# Designing a nanobody against YloU

The target is YloU, an alkaline shock family protein from Pseudonocardia. The site considered here spans two alanine-rich helices and their adjoining loops, with charged residues along its edges.

Target sequence: MPDVPDRAADVAAAVLAHPDIARLDGGPFGTVASYRPGRRRLLGVRIGAGDEPVELAVVVRLGTPLPQLAEELGAVVRGVLGPVPVEVTFSDVVSAPGPAAARPGGDRPDP

Starting nanobody: QVQLQESGGGLVQPGGSLRLSCAASGDVLKIFQLGWYRQSPGKQRELVATINKYGDTAHVYSVKGRFTISRENAKNAWYLQMNSLKPEDTGVYYCHALFGLFATSWGQGTQVTVSS

Here is the predicted structure of the unmutated complex.
């Protein structure tokens, strides 16, 4: 039996598993985040109270039109949480055509 | 670990139907969400539908009313019923299971071809 789920972590896992998602981030003000037991905040997912939308902030790979990707991510979230409204912020779009020059690790949070 | 095996793909005429199956083995009780994705030639893999362990489903708009995801609890099996198939539904269909925070598995895919 799974433990009582960390709902924000389940959403984050589902979103990151989508092939067009490069990473989660905190949005323009760092406010798209969830706090989990044990103190680590989880960027990119905020589950609001009541009927408030679930907020996502993501960096995506170029390829899929953003309106289609927003729909797909909404379905991903609703597949985890049931019928809730979803708002998606696309924080950046990264190219996929070839290897980029190596970038320093560690100056962005991991999910 | 979870292993997934898809089946049920094939060649079908427009307007036809297929039912895809996804059988899971391993740590199957940990699965909290299963999704079907598809990949057409030259495109990235795209979501089709999801179902969670409580039976809640979501479908992308392009397949609503035509495709239905479901689960058979007794068999650790999930299905995608595809009706009113169109040529744009052609692609390789993958099931994808989530069973922990960074613990996911993909199947190997099953080909669906919708052609006159």
């Amino acid at each position: 039996m799974p433990d009582v789920p960390d709902r924000a972590a389940d959403v984050a896992a589902a979103v990151l598993a989508h092939p067009d998602i490069a990473r989660l981030d905190g949005g323009p003000f760092g406010t798209v985040a969830s706090y989990r037991p044990g103190r680590r905040r989880l960027l990119g997912v905020r589950i609001g109270a009541g009927d408030e939308p679930v907020e996502l902030a993501v960096v995506v790979r170029l390829g899929t039109p953003l309106p289609q990707l927003a729909e797909e991510l909404g379905a991903v979230v609703r597949g985890v949480l049931g019928p809730v409204p979803v708002e998606v912020t696309f924080s950046d779009v990264v190219s996929a055509p070839g290897p980029a020059a190596a970038r320093p690790g560690g100056d962005r949070p991991d999910p | 670990q979870v292993q997934l095996q898809e089946s049920g793909g094939g060649l079908v005429q427009p307007g036809g139907s297929l039912r895809l199956s996804c059988a899971a083995s391993g740590d199957v009780l940990k699965i909290f969400q299963l999704g079907w994705y598809r990949q057409s030639p030259g495109k990235q893999r795209e979501l089709v539908a999801t179902i969670n362990k409580y039976g809640d489903t979501a479908h992308v708009y392009s397949v609503k009313g035509r495709f239905t995801i479901s689960r058979e609890n007794a068999k650790n099996a999930w299905y995608l019923q595809m009706n009113s198939l169109k040529p744009e539904d052609t692609g390789v269909y993958y099931c994808h299971a989530l069973f922990g925070l960074f613990a996911t598995s993909w199947g190997q895919g099953t080909q669906v071809t919708v052609s006159s």

Numbering is sequential along each chain, rather than by an antibody scheme. All structures and binding outcomes are computed, and none has been measured. Each design changes the best one so far, called the incumbent, and is compared with it. Changes are always in the nanobody, and the contact partners named belong to the target.

## Design 1: Phe32Ile

Phe32 lies in CDR1 and has no assignable contacts, because the starting nanobody cannot be placed reliably. Scoring Phe32Ile suggests essentially unchanged binding. The placement remains uncertain, and the start stays the incumbent.

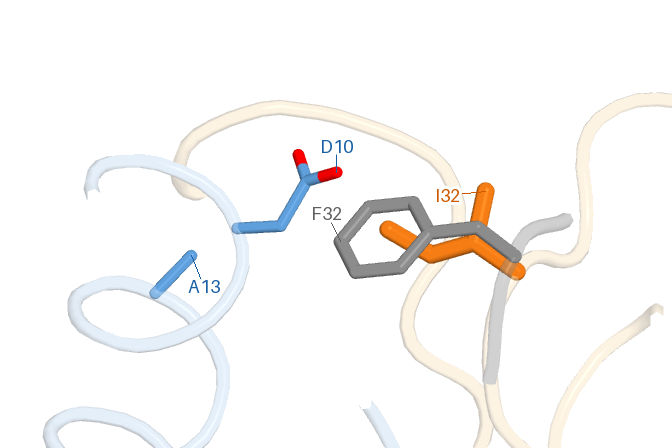
Phe32Ile with target Asp10 and Ala13; close-ups show the old side chain gray, the new one orange and target residues blue. These views use one predicted model apiece and draw its polar contacts as dashes; the description keeps to bonds found in a majority of the models.

## Design 2: Gln33Leu and Thr104His

Gln33 in CDR1 and Thr104 in CDR3 likewise have no known partners. Now, when it comes to this pair, predicted binding gets far better. Leu33 packs against Gly79 and Val80, and His104 against Ala17. Covering these nonpolar patches plausibly anchors the nanobody, though neither change can be credited alone. This becomes the incumbent.

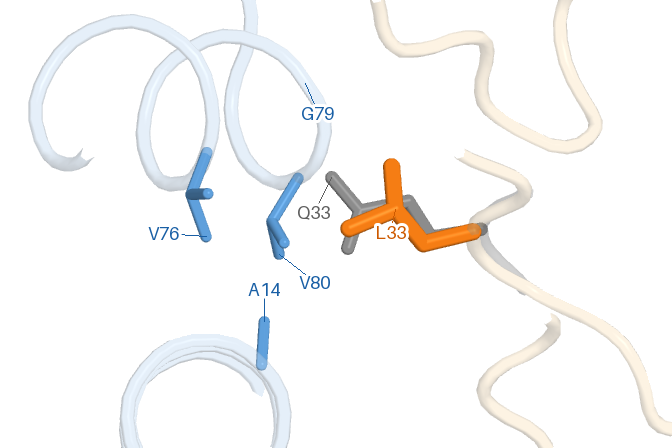
Gln33Leu with target Ala14, Val76, Gly79 and Val80.

## Design 3: Leu98Phe

Leu98 in CDR3 rests on Ala13 and Ala14. Leu98Phe greatly weakens predicted binding. No dependable pose remains, perhaps because a rigid ring fits poorly so close to the helix.

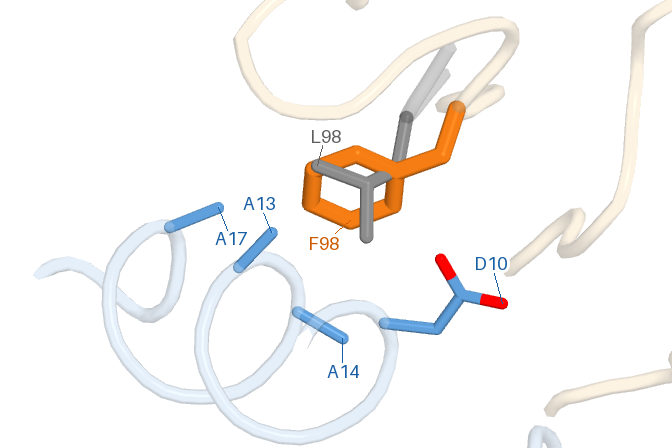
Leu98Phe with target Ala13, Ala14 and Ala17.

## Design 4: Ala58Tyr

Ala58 in CDR2 touches Ala75. Scoring Ala58Tyr suggests far poorer binding. The pose becomes uncertain, and a bulky aromatic group may be hard to accommodate here.

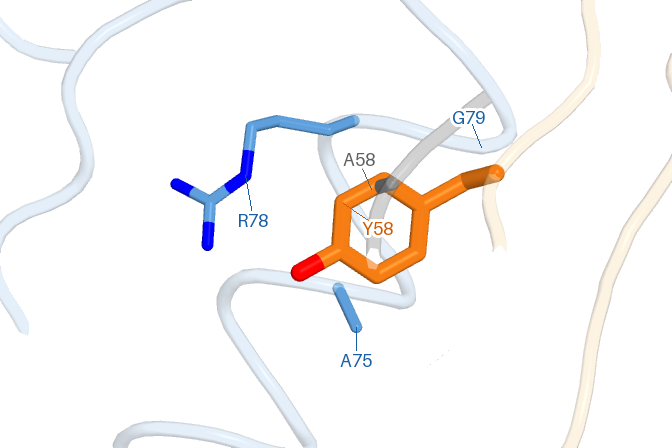
Ala58Tyr with target Ala75, Arg78 and Gly79.

## Design 5: Thr50Ser

Thr50 in CDR2 hydrogen-bonds to the backbone of Ala75. With Thr50Ser, predicted binding gets worse. Serine keeps that bond, so the contacts do not explain the decline.

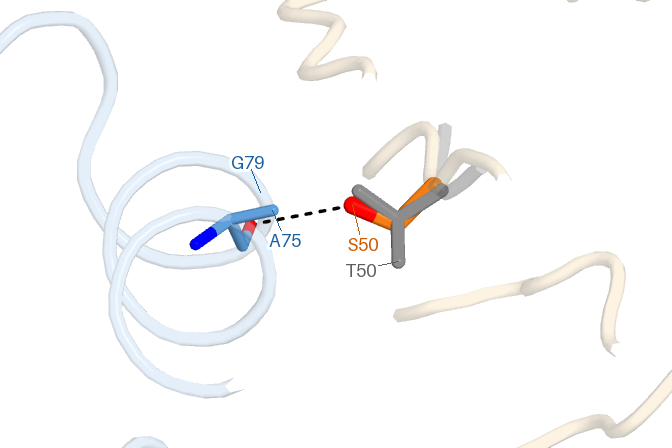
Thr50Ser with target Ala75 and Gly79.

## Design 6: Phe32Arg and Gly100Gln

In the incumbent, Phe32 lies against Asp10, while Gly100 in CDR3 grazes Ala13. Together these changes sharply weaken predicted binding. The nanobody docks differently, with Arg32 forming salt bridges to Asp20 and Glu72 and Gln100 finding no lasting partner. New charge pairs apparently do not compensate for the old arrangement.

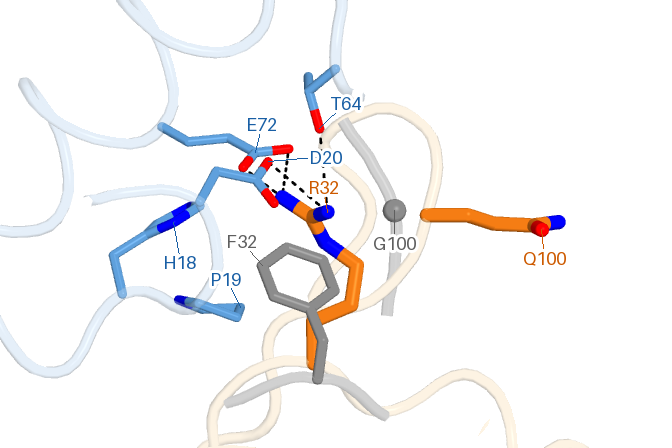
Phe32Arg and Gly100Gln, with the old binder laid onto the new pose, near target Asp20 and Glu72.

## Design 7: Ala58Asp

Ala58 offers only a methyl group to Ala75. Scoring Ala58Asp suggests far better binding. Aspartate keeps that contact and adds a salt bridge to Arg78. This charge pairing seems to outweigh the loss of the Thr50 hydrogen bond and of packing by Tyr61 on Glu71 and Leu98 on Ala13. This becomes the incumbent.

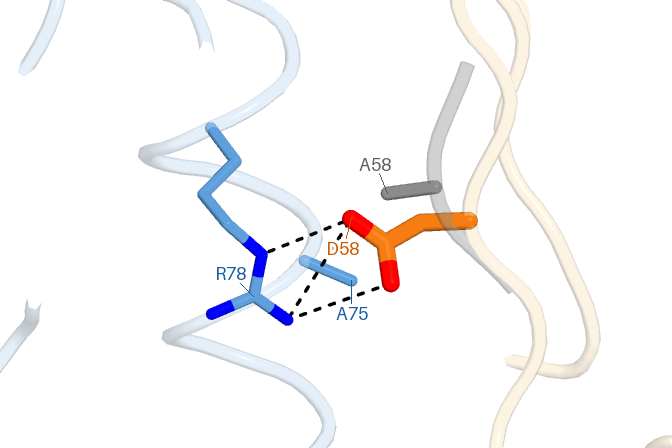
Ala58Asp with target Ala75 and Arg78.

## Design 8: Leu33Val and Phe102Tyr

Leu33 now packs on Val76 and Gly79, and Phe102 in CDR3 on Ala13 and Leu16. When it comes to this pair, predicted binding gets worse. Val33 contacts Val80 instead, and Tyr102 only brushes Leu16. Val60 leaves Glu71, though Leu47, Thr50 and Asp56 gain contacts. Thinner nonpolar packing may be responsible, but this design cannot separate the changes.

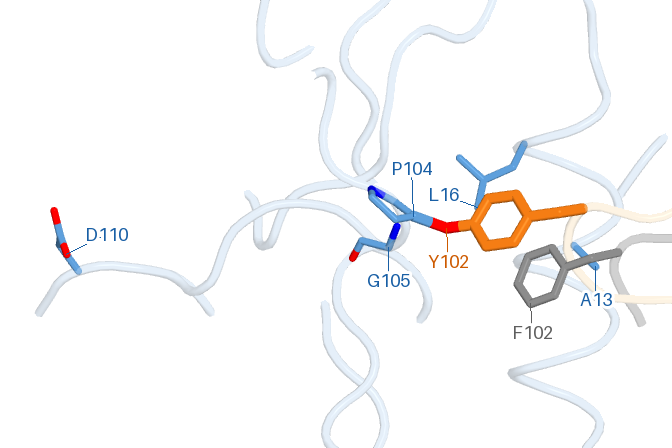
Phe102Tyr with target Ala13 and Leu16.

## Design 9: Asp58Glu

Asp58 touches Ala75 and pairs with Arg78. Asp58Glu leaves predicted binding about the same. Glutamate retains both interactions and also packs along Arg78, suggesting that charge matters more than exact length. The incumbent keeps aspartate.

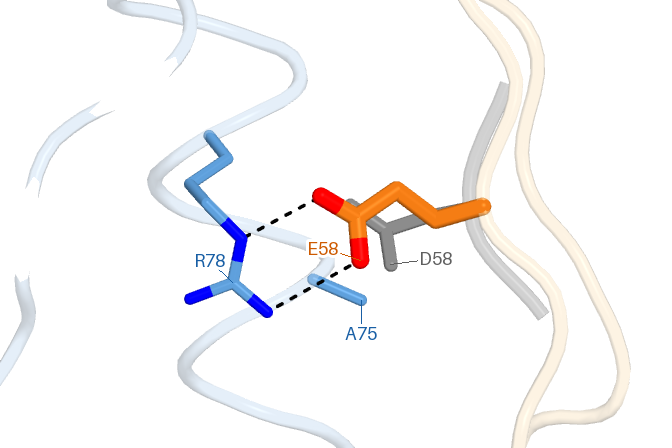
Asp58Glu with target Ala75 and Arg78.

## Design 10: Thr50Ile and Leu98Phe

Thr50 now just skims Ala75, and Leu98 rests on Ala14. Scoring the pair suggests much poorer binding. Ile50 packs on Ala75 and Val76, and Phe98 on Ala13, Ala14 and Ala17, but framework Tyr37 leaves His18 and Gln44 trades Asp20 for the Leu62 backbone. The added bulk may unseat the framework. Phe98 was already harmful alone, so the effect of Ile50 is unclear.

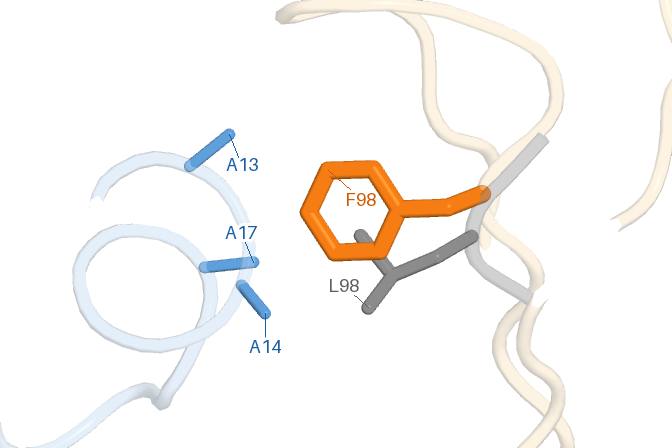
Leu98Phe with target Ala13, Ala14 and Ala17.

## Design 11: Leu98Asn

This change replaces the leucine on Ala14 with a polar residue of similar size. With Leu98Asn, predicted binding gets worse. Asparagine still touches Ala14 and Thr50 regains its hydrogen bond, but Leu101 loses Ala9. An amide is probably a poor match for alanine methyl groups.

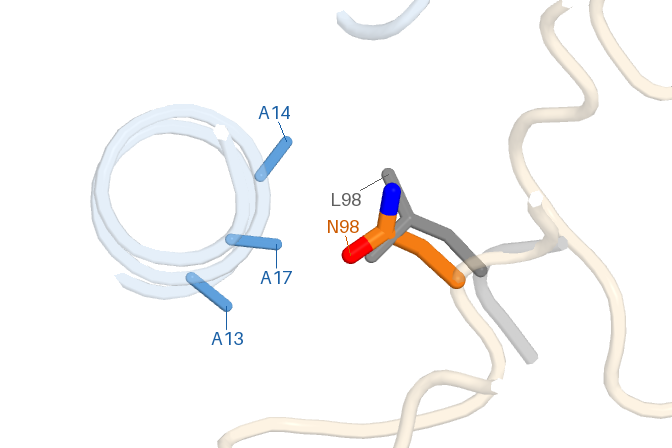
Leu98Asn with target Ala13, Ala14 and Ala17.

## Design 12: Phe102Val

The Phe102 ring spans Ala13 and Leu16. Phe102Val weakens predicted binding. Valine makes no persistent contact, presumably because it is too short to reach the helix.

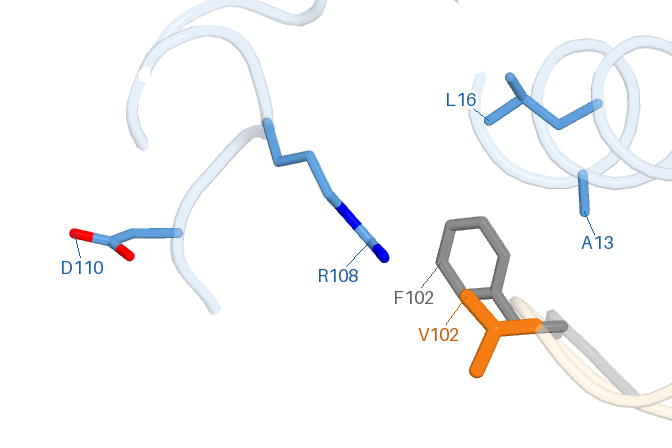
Phe102Val with target Ala13 and Leu16.

## Design 13: Leu33Arg and His104Phe

Leu33 covers Val76 and Gly79, and His104 covers Ala17. Scoring these changes suggests far poorer binding. The nanobody can no longer be placed reliably. Burying arginine against a nonpolar patch would be costly, but Phe104 may also contribute.

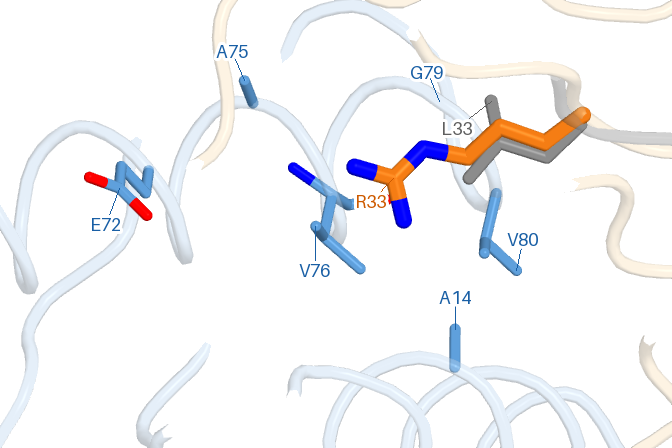
Leu33Arg, with the variant laid onto the earlier pose, near target Val76, Gly79 and Val80.

## Design 14: Phe102Tyr

Here the only change is a hydroxyl added to the ring that contacts Ala13 and Leu16. Predicted binding stays about where it was. Tyrosine still packs on Ala13, so either ring seems adequate, which points to Leu33Val as the likelier liability in design 8. The incumbent keeps phenylalanine.

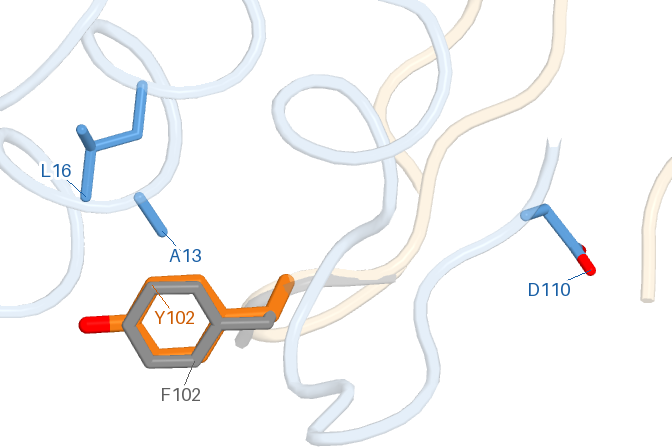
Phe102Tyr with target Ala13, Leu16 and Asp110.

## Design 15: Asp58Asn

Asp58 contacts Ala75 and Arg78, and asparagine offers nearly the same shape without the charge. Asp58Asn greatly weakens predicted binding. The Ala75 contact survives, but the salt bridge disappears, the pose shifts and Val60 leaves Glu71. This is strong support for negative charge as the useful feature here.

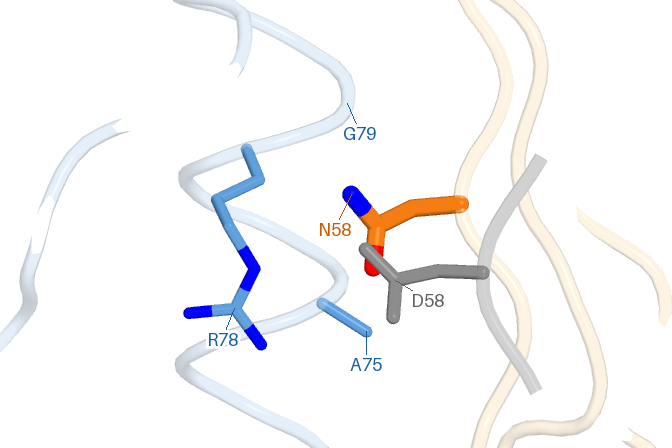
Asp58Asn with target Ala75, Arg78 and Gly79.

## Design 16: Asn52Ile

Asn52 in CDR2 packs on Gly79 and hydrogen-bonds to its backbone. Scoring Asn52Ile suggests far poorer binding. No trustworthy pose emerges, possibly because a branched side chain crowds the end of the helix.

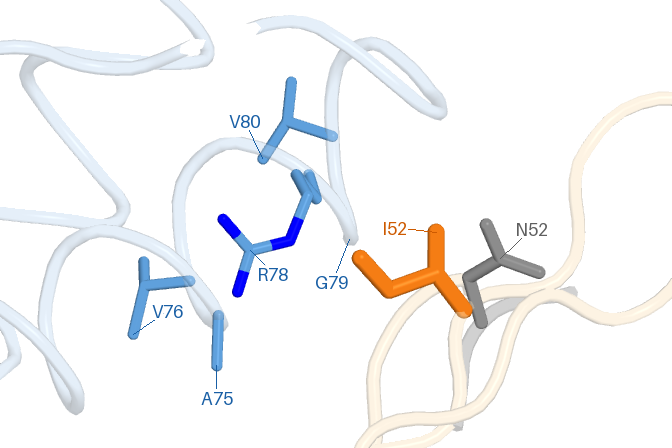
Asn52Ile, with the variant laid onto the earlier pose, near target Arg78, Gly79 and Val80.

## Design 17: Asp58Phe and Leu98Trp

Asp58 engages Ala75 and Arg78, while Leu98 sits on Ala14. When it comes to these changes, predicted binding gets far worse. The pose is again uncertain. Either could be responsible, since an aromatic ring has already fared badly at each position.

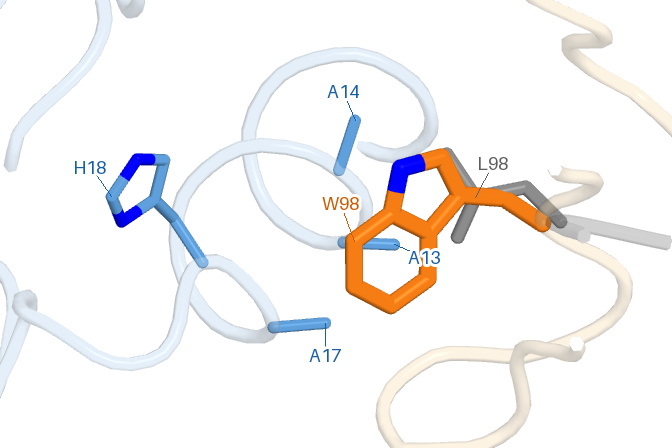
Leu98Trp with target Ala13, Ala14, Ala17 and His18.

## Design 18: Asn52Gly

This change removes the side chain that packs and hydrogen-bonds at Gly79. Asn52Gly strengthens predicted binding. Glycine scarcely touches Gly79 and Leu101 loses Ala9, but Leu33 gains Val80, and Thr50 both packs on Ala75 and recovers its backbone hydrogen bond. The freed space may let these neighbors settle closer. This becomes the incumbent.

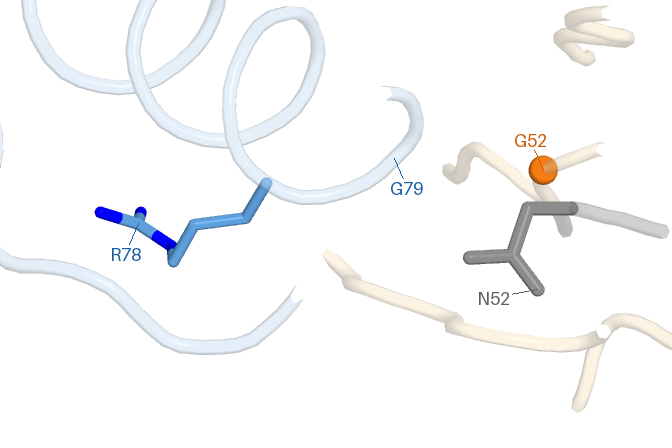
Asn52Gly with target Arg78 and Gly79.

## The resulting nanobody

Design 18 is the best overall, carrying Gln33Leu, Asn52Gly, Ala58Asp and Thr104His. It has a confidently modelled interface and is predicted to bind far better than the start.

Final sequence: QVQLQESGGGLVQPGGSLRLSCAASGDVLKIFLLGWYRQSPGKQRELVATIGKYGDTDHVYSVKGRFTISRENAKNAWYLQMNSLKPEDTGVYYCHALFGLFAHSWGQGTQVTVSS

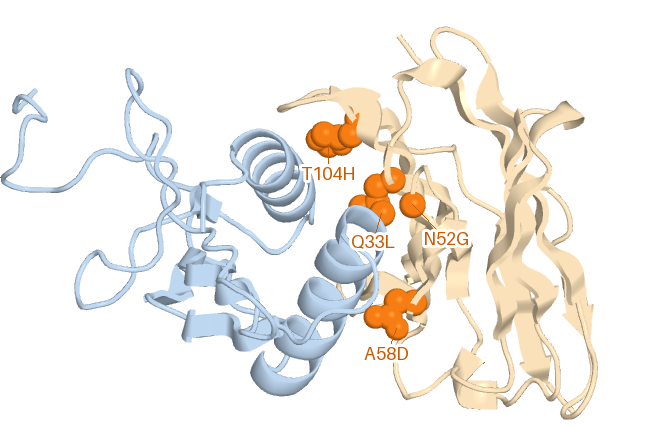
The final complex, with the target pale blue, the binder pale orange and side chains that differ from the start as orange spheres.

## What this target wants from a binder

The predictions favor a negative charge at binder position 58, either aspartate or glutamate, facing target Arg78. Nearby, they favor glycine at 52, threonine at 50 against target Ala75, and leucine at 33 over target Gly79 and Val80.

On the other helix, they favor leucine at binder position 98 against target Ala13 and Ala14, and phenylalanine or tyrosine at 102. Binder His104 covers target Ala17, although its contribution is never isolated. Binder Phe32 and Leu101 add packing on target Asp10 and Ala13.

The framework also carries part of the modelled interface. Binder Tyr37 and Trp106 rest on the target's His18–Pro19 loop, while binder Glu46, Leu47, Val60 and Tyr61 meet target Gln68, Glu71 and Glu72.

The predictions argue against a neutral residue at binder position 58, an aromatic ring or asparagine at 98, isoleucine at 52, serine at 50 and valine at 102. Valine or arginine at 33 is also suspect, on evidence from paired changes only. Overall, they favor nonpolar side chains sized to the helical surfaces, a well-placed salt bridge, and room for the two proteins to sit close together.